# A minibinder against a gammaproteobacterial oxidoreductase

The starting design is an 80-residue minibinder that lays its first strand alongside a strand of the target, an oxidoreductase from Gammaproteobacteria, and rests its helix against a neighboring helix and loop. All structures and binding effects described here are computed, and none is measured.

Target sequence: MKGAMEVLTRYQAKELGGRGISVNIIAPGAIETNFGGGEVRDNAEVNRHIAAQTALGRVGLPDDIGDAIAALLSDELAWMNAQRVEVSGGMFL

Starting design: HMLIQLIRERRPGSGDVIYRLSLFVDGRPVSVSVHSSDPDSEPVRYPLPGPEELLEDAISAFDELVEAADRILRRRLRRQ

Co-folded model of the target and the binder:
């Protein structure tokens, strides 16, 4: 399913490609942060519920998203452009 | 829905990577952080105008993710 952000990302990747600039999107799943007042991080029942609906069996941590960002910025993935990458542990499949 | 747009440019002369991380909430741009792989540089944050209360938690979460990414990227660039 393609949303407005995917369309924008493809347009920007096309416009900037000649300058050697890439454009991608990361879509995080549920992560233990201050989001929502920290409910996912701090409420064990909420955390357990989300973990049960996640294929990898846990809620994400900031480092899970940070690792994905760092990987996408690495030379190993320099050819990856105009993509939307869900980083969610397989939430809500 | 939180989305993070990642714009990456490798500078040909220095080999430094410049990247922009943009937080979008429900399709609306909310905050931008601009980084460099140069260890002597510091990230620059740009909050964008928008609805106050609900965005504070999203911006705070974004800051946590950006800090994690910056720490990890700097560690990888130190070569081990």

The binder's Ile4, Leu6 and Arg8 form backbone hydrogen bonds with the target's Ile26, Asn24 and Ser22, respectively. The binder's helix runs from the target's Thr33–Gly37 loop along its Pro62–Ala70 surface. Each trial mutates the binder and is compared with the baseline, the best design so far.

## Trial 1: Positions 8, 10 and 64

With histidine in place of Arg8, proline in place of Arg10 and glycine in place of Glu64, the design is predicted to bind about as tightly as the baseline. The first strand loses its salt bridges to the target's Asp75, and the helix loses hydrogen bonds to the target's Asn34. His8 preserves the backbone pairing, and new contacts, including Pro10 against the target's Gly20, may compensate. The baseline stays.

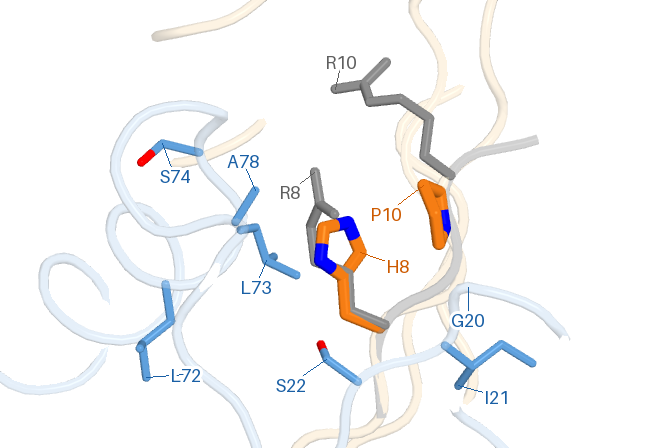
Histidine replacing Arg8 and proline replacing Arg10 near the target's Gly20, Ser22 and Leu73, with old side chains gray, new ones orange and target residues blue. Throughout, dashed lines are the polar contacts of just the one model drawn; the description keeps to bonds found in a majority of the models.

## Trial 2: Positions 3, 14 and 29

Glutamine in place of Leu3, threonine in place of Ser14 and leucine in place of Pro29 leave predicted binding essentially unchanged. Gln3, on the first strand, retains leucine's contacts with the target's Met5 and Ile25 but loses Ala27, suggesting that this patch tolerates a polar tip. Positions 14 and 29 make no lasting target contact before or after. The mutations are dropped.

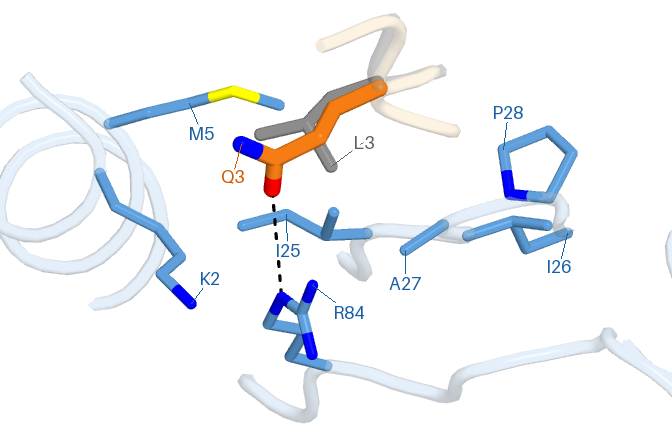
Glutamine replacing Leu3 beside the target's Met5, Ile25 and Ala27.

## Trial 3: Positions 4, 6 and 71

Valine in place of Ile4, glutamate in place of Leu6 and glutamine in place of Arg71 give a design predicted to bind much like the baseline. Glu6 still touches the target's Leu73 but leaves Leu72, while Gln71 gives up the helix's salt bridge to the target's Asp63. Both strand positions keep their backbone hydrogen bonds, which may explain the tolerance. Nothing carries forward.

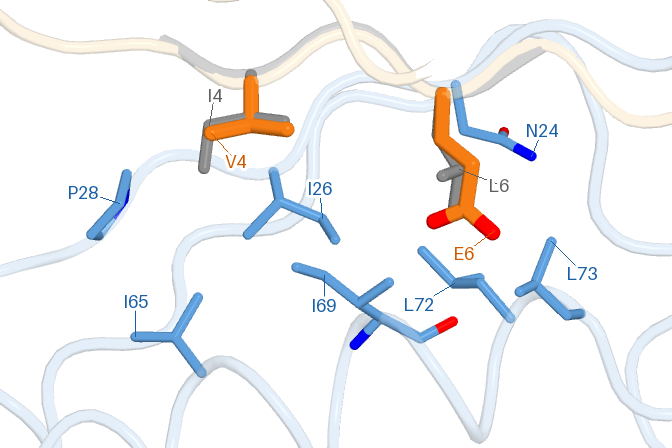
Glutamate replacing Leu6 and valine replacing Ile4 near the target's Asn24, Ile26, Leu72 and Leu73.

## Trial 4: Positions 3 and 5

Valine in place of Leu3 and leucine in place of Gln5 make no appreciable difference to predicted binding. The shorter Val3 no longer reaches the target's Ile25. Leu5 gives up a hydrogen bond to the target's Gln12 and settles against its Leu8, Val23 and Ile25, plausibly an even trade of polar for hydrophobic contact. The baseline stands.

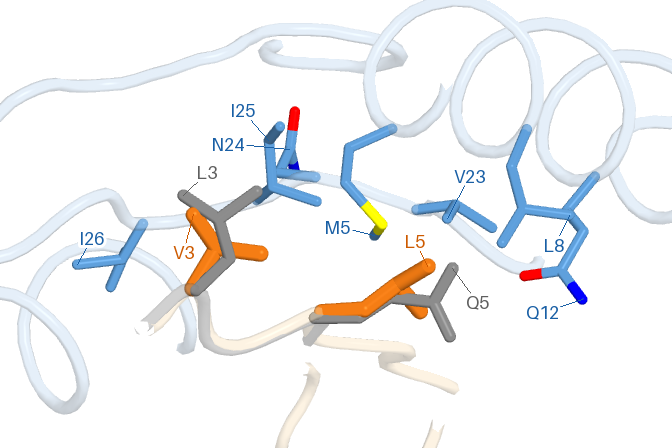
Leucine replacing Gln5 and valine replacing Leu3 near the target's Met5, Leu8, Gln12 and Ile25.

## Trial 5: Positions 6, 64 and 73

A variant with tyrosine in place of Leu6, aspartate in place of Glu64 and isoleucine in place of Leu73 is predicted to bind comparably to the baseline. Tyr6 retains the target's Leu72 and Leu73 and spreads across its Asn24, Ile25 and Ile26. On the helix, the shorter Asp64 loses the hydrogen bonds to the target's Asn34, while Ile73 still meets its Ala70. Gains and losses may cancel, and the variant is set aside.

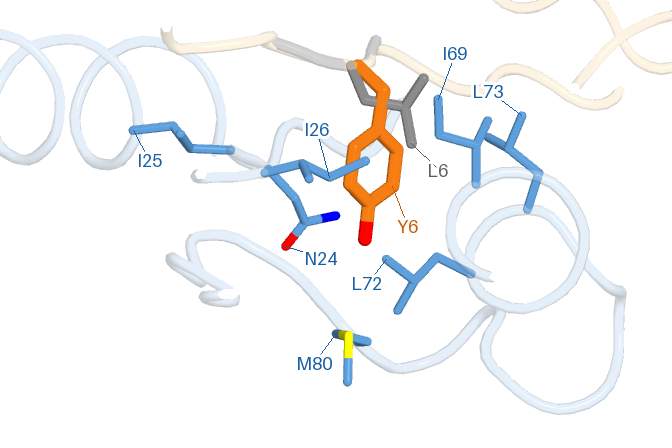
Tyrosine replacing Leu6 among the target's Asn24, Ile26, Leu72 and Leu73.

## Trial 6: Positions 3 and 71

Glutamate in place of Leu3 and lysine in place of Arg71 leave the predicted affinity about level. Glu3 keeps leucine's contacts and adds a salt bridge to the target's Arg84. Lys71, although still positive, does not maintain the bridge to the target's Asp63, so one charge pair may simply offset the other. Neither mutation is kept.

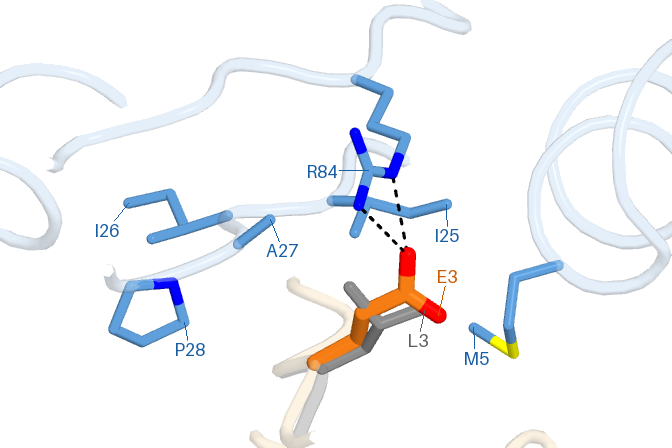
Glutamate replacing Leu3 near the target's Met5, Ile25 and Arg84.

## Trial 7: Positions 3 and 9

With methionine in place of Leu3 and arginine in place of Glu9, predicted binding holds steady. Met3 touches the target's Met5 and Ala27 but loses Ile25. Arg9 lies against the target's Ile21 just as glutamate does, suggesting that this strand contact depends little on charge. The baseline is unchanged.

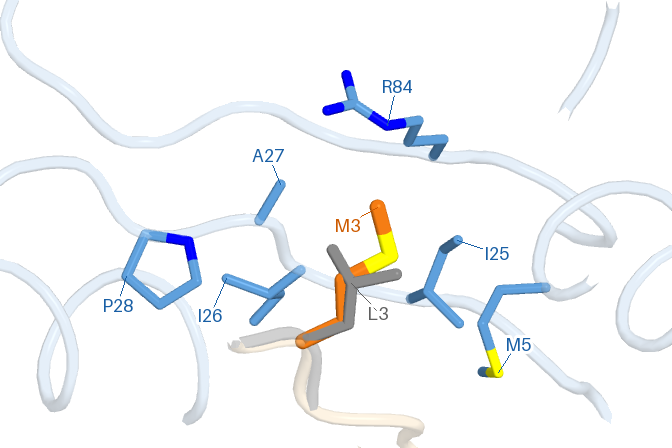
Methionine replacing Leu3 beside the target's Met5, Ile25 and Ala27.

## Trial 8: Positions 10, 21 and 61

Methionine in place of Arg10, phenylalanine in place of Leu21 and lysine in place of Ala61 are predicted to bind no more tightly or weakly overall. Met10 loses the bridge to the target's Asp75. On the second strand, Phe21 meets the target's Ile69, which leucine only grazes, and its Leu73. On the helix, Lys61 keeps the target's Phe35, exchanges Thr33 for Ile31 and hydrogen-bonds to the Gly29 backbone. These additions bring no net gain and are dropped.

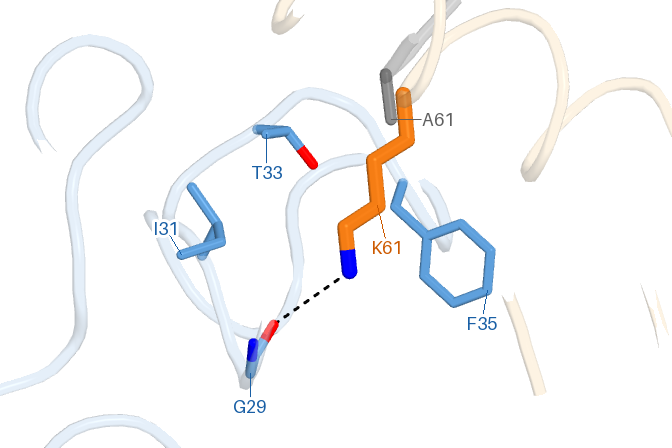
Lysine replacing Ala61 near the target's Gly29, Ile31, Thr33 and Phe35.

## Trial 9: Positions 5 and 19

Arginine in place of Gln5 and phenylalanine in place of Tyr19 have little effect on predicted binding. Arg5 reproduces glutamine's hydrogen bond to the target's Gln12 and its contact with Val23. Phe19, on the second strand, still meets the target's Leu73, so the tyrosine hydroxyl appears dispensable. The starting design remains the baseline.

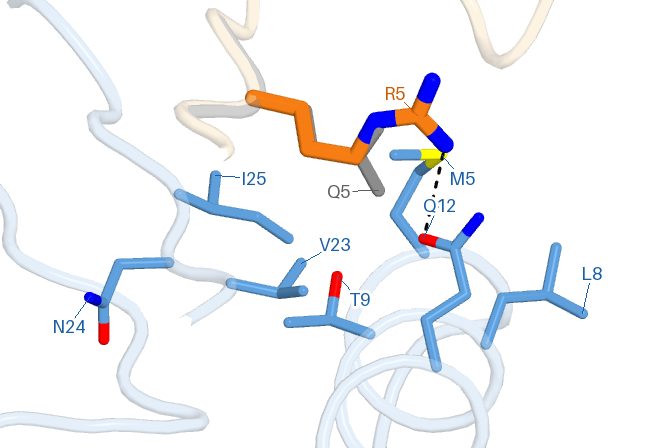
Arginine replacing Gln5 beside the target's Gln12 and Val23.

## Trial 10: Positions 16, 42 and 58

With glutamate in place of Asp16, arginine in place of Glu42 and histidine in place of Ala58, the design is predicted to bind more tightly. Only position 58, on the helix, has a steady target contact, and histidine offers the target's Phe35 a broader surface than alanine does. Elsewhere, the binder's Arg76 gains a salt bridge to the target's Asp67, while its Ser60 loses a hydrogen bond to the target's Asn34. The ring contact or the new bridge may help, but no mutation is tested alone. All three enter the baseline.

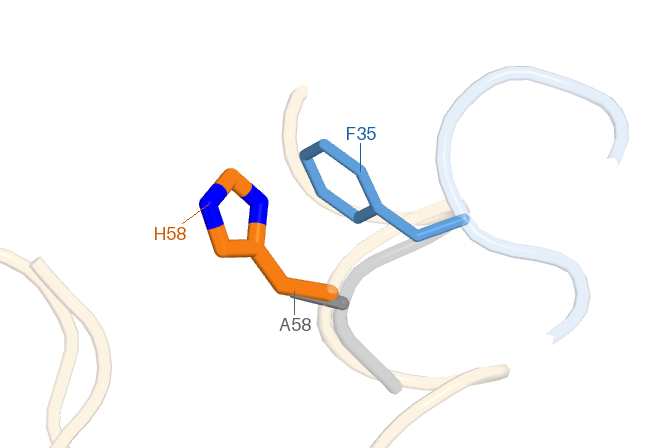
Histidine replacing Ala58 beside the target's Phe35.

## Trial 11: Positions 7, 8 and 57

Arginine in place of Ile7, tyrosine in place of Arg8 and tryptophan in place of Asp57 yield predicted binding similar to the new baseline's. Arg7 keeps the target's Val23 and also reaches Leu16. Tyr8 forfeits the bridge to the target's Asp75 but hydrogen-bonds to its Leu72 backbone. Trp57 covers the target's Phe35–Gly37 stretch while losing a hydrogen bond to Gly36. Added surface may balance the lost polar contacts, and none of these mutations is retained.

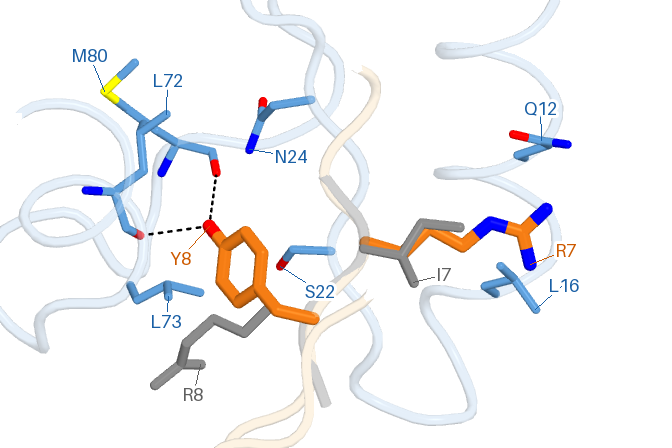
Tyrosine replacing Arg8 and arginine replacing Ile7 near the target's Leu16, Ser22, Leu72 and Leu73.

## Trial 12: Positions 6 and 10

Given aspartate in place of Leu6 and threonine in place of Arg10, the design is predicted to bind more weakly. Asp6 keeps the backbone pairing but sets a charge against the target's hydrophobic Leu72 and Leu73. Thr10 loses the bridge to the target's Asp75, and the binder's Arg76 loses its bridge to Asp67. The starting design tolerates both glutamate at 6 and the loss of Arg10 in separate trials, so the cost may lie in the combination. Both mutations are discarded.

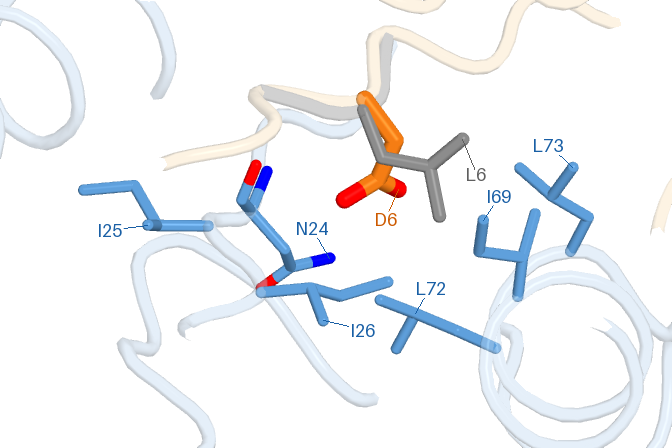
Aspartate replacing Leu6 near the target's Ile69, Leu72 and Leu73.

## Trial 13: Positions 6 and 10

Histidine in place of both Leu6 and Arg10 weakens predicted binding. His6 keeps leucine's contacts and adds a hydrogen bond to the target's Ile69 backbone, whereas His10 loses the bridge to Asp75 and only brushes Gly20. As in trial 12, a polar group on the hydrophobic patch coincides with the loss of that bridge, and the effects cannot be separated. The baseline stays.

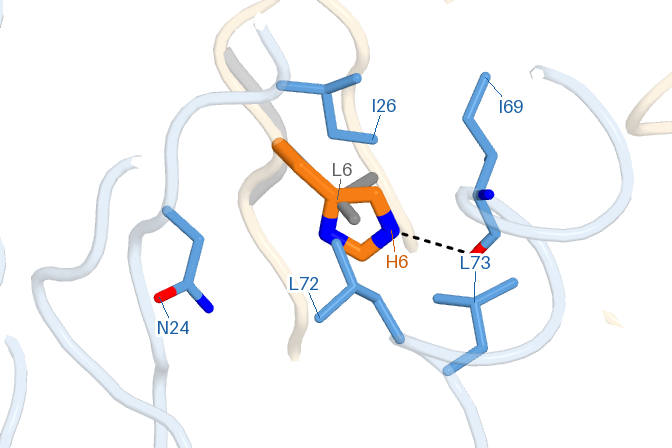
Histidine replacing Leu6 near the target's Ile69, Leu72 and Leu73.

## Trial 14: Positions 3 and 7

With valine in place of both Leu3 and Ile7, the design is predicted to bind about equally well. Val3 again loses the target's Ile25, which the binder's Gln5 now touches, and Val7 keeps the target's Val23. Smaller hydrophobic side chains seem sufficient here, but offer no gain and are not adopted.

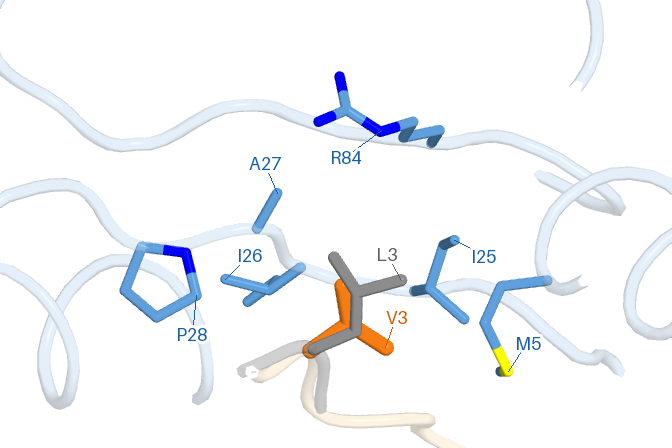
Valine replacing Leu3 near the target's Met5, Ile25 and Ala27.

## Trial 15: Positions 4, 5 and 9

Tyrosine in place of each of Ile4, Gln5 and Glu9 produces a design predicted to bind more weakly. Tyr4 keeps its backbone pairing and adds side-chain contact with the target's Ile26 and Pro28. Tyr5 retains the hydrogen bond to the target's Gln12 and extends to its Met5, Leu8, Thr9 and Ile25, while Tyr9 stays on Ile21. The contacts do not explain the decline, though crowding by the rings is possible. The mutations are dropped.

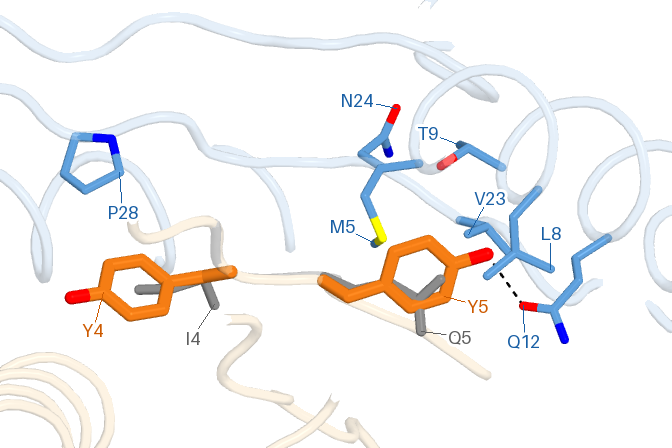
Tyrosines replacing Gln5 and Ile4 near the target's Met5, Leu8, Gln12 and Pro28.

## Trial 16: Positions 2, 8 and 68

Predicted affinity scarcely moves with alanine in place of Met2, lysine in place of Arg8 and phenylalanine in place of Ala68. Ala2 largely withdraws from the target's Pro28. Lys8 preserves the bridge to the target's Asp75 and adds a hydrogen bond to its Ser74 backbone. On the helix, Phe68 extends from the target's Pro62 to Asp63, but the binder's Glu64 loosens its hold on the target's loop, perhaps offsetting the gains. The baseline stands.

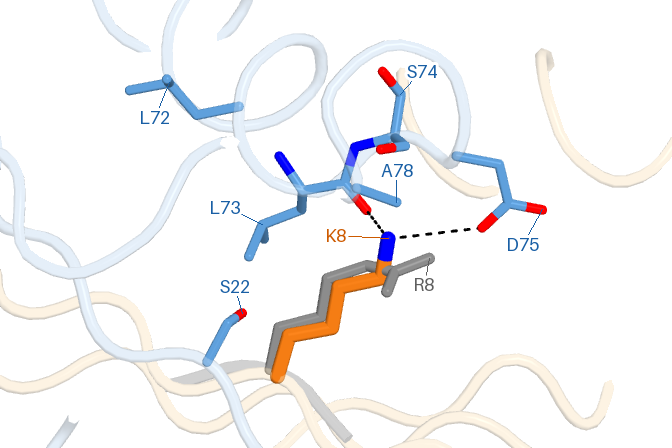
Lysine replacing Arg8 near the target's Leu73, Ser74 and Asp75.

## Trial 17: Positions 56 and 72

Alanine in place of Glu56 and arginine in place of Ile72 give a design predicted to bind more tightly. Both lie on the helix, but position 56 has no lasting target contact in either form. Isoleucine at 72 rests against the target's Asp63, Gly66 and Asp67, an acidic surface for a hydrophobic side chain. Arginine touches the target's Ala70 and takes over the Asp67 salt bridge from the binder's Arg76. Better charge matching is a plausible cause, although removing Glu56 may contribute. Both mutations are kept.

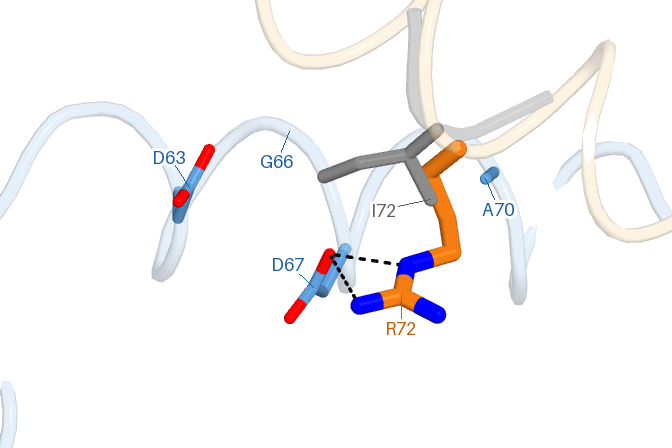
Arginine replacing Ile72 near the target's Asp63, Gly66, Asp67 and Ala70.

## The final design

The best design comes from trial 17 and carries Glu16, Arg42, Ala56, His58 and Arg72. It is predicted to bind more tightly than the starting design, through a confidently modelled interface.

Final design: HMLIQLIRERRPGSGEVIYRLSLFVDGRPVSVSVHSSDPDSRPVRYPLPGPEELLADHISAFDELVEAADRRLRRRLRRQ

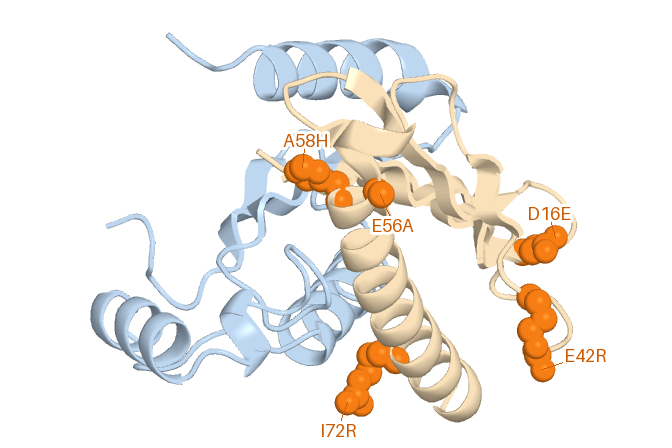
The final complex, with the target pale blue, the binder pale orange and side chains that differ from the start shown as orange spheres.

## What this target wants

The predictions favor a binder strand whose positions 4, 6 and 8 pair with the target's Ile26, Asn24 and Ser22. Leucine at binder position 6 suits the target's hydrophobic Ile69, Leu72 and Leu73, supported by an aromatic residue at 19 and a hydrophobic one at 21. Positive side chains at 8 and 10 complement the target's Asp75, although either bridge can be lost in some combinations. Binder position 3 accepts varied chemistry, and position 5 accepts glutamine, arginine or leucine.

Along the binder's helix, the favored arrangement has histidine at 58 against the target's Phe35, glutamate at 64 by its Asn34, and arginine at 72 facing its Asp67. Both predicted improvements involve an arginine newly pairing with Asp67 and a more positive net charge, though neither factor is isolated.

The predictions argue against combining aspartate or histidine at binder position 6 with the loss of Arg10, and against placing tyrosines at 4, 5 and 9 together. Extra contact alone does not reliably tighten predicted binding to this target.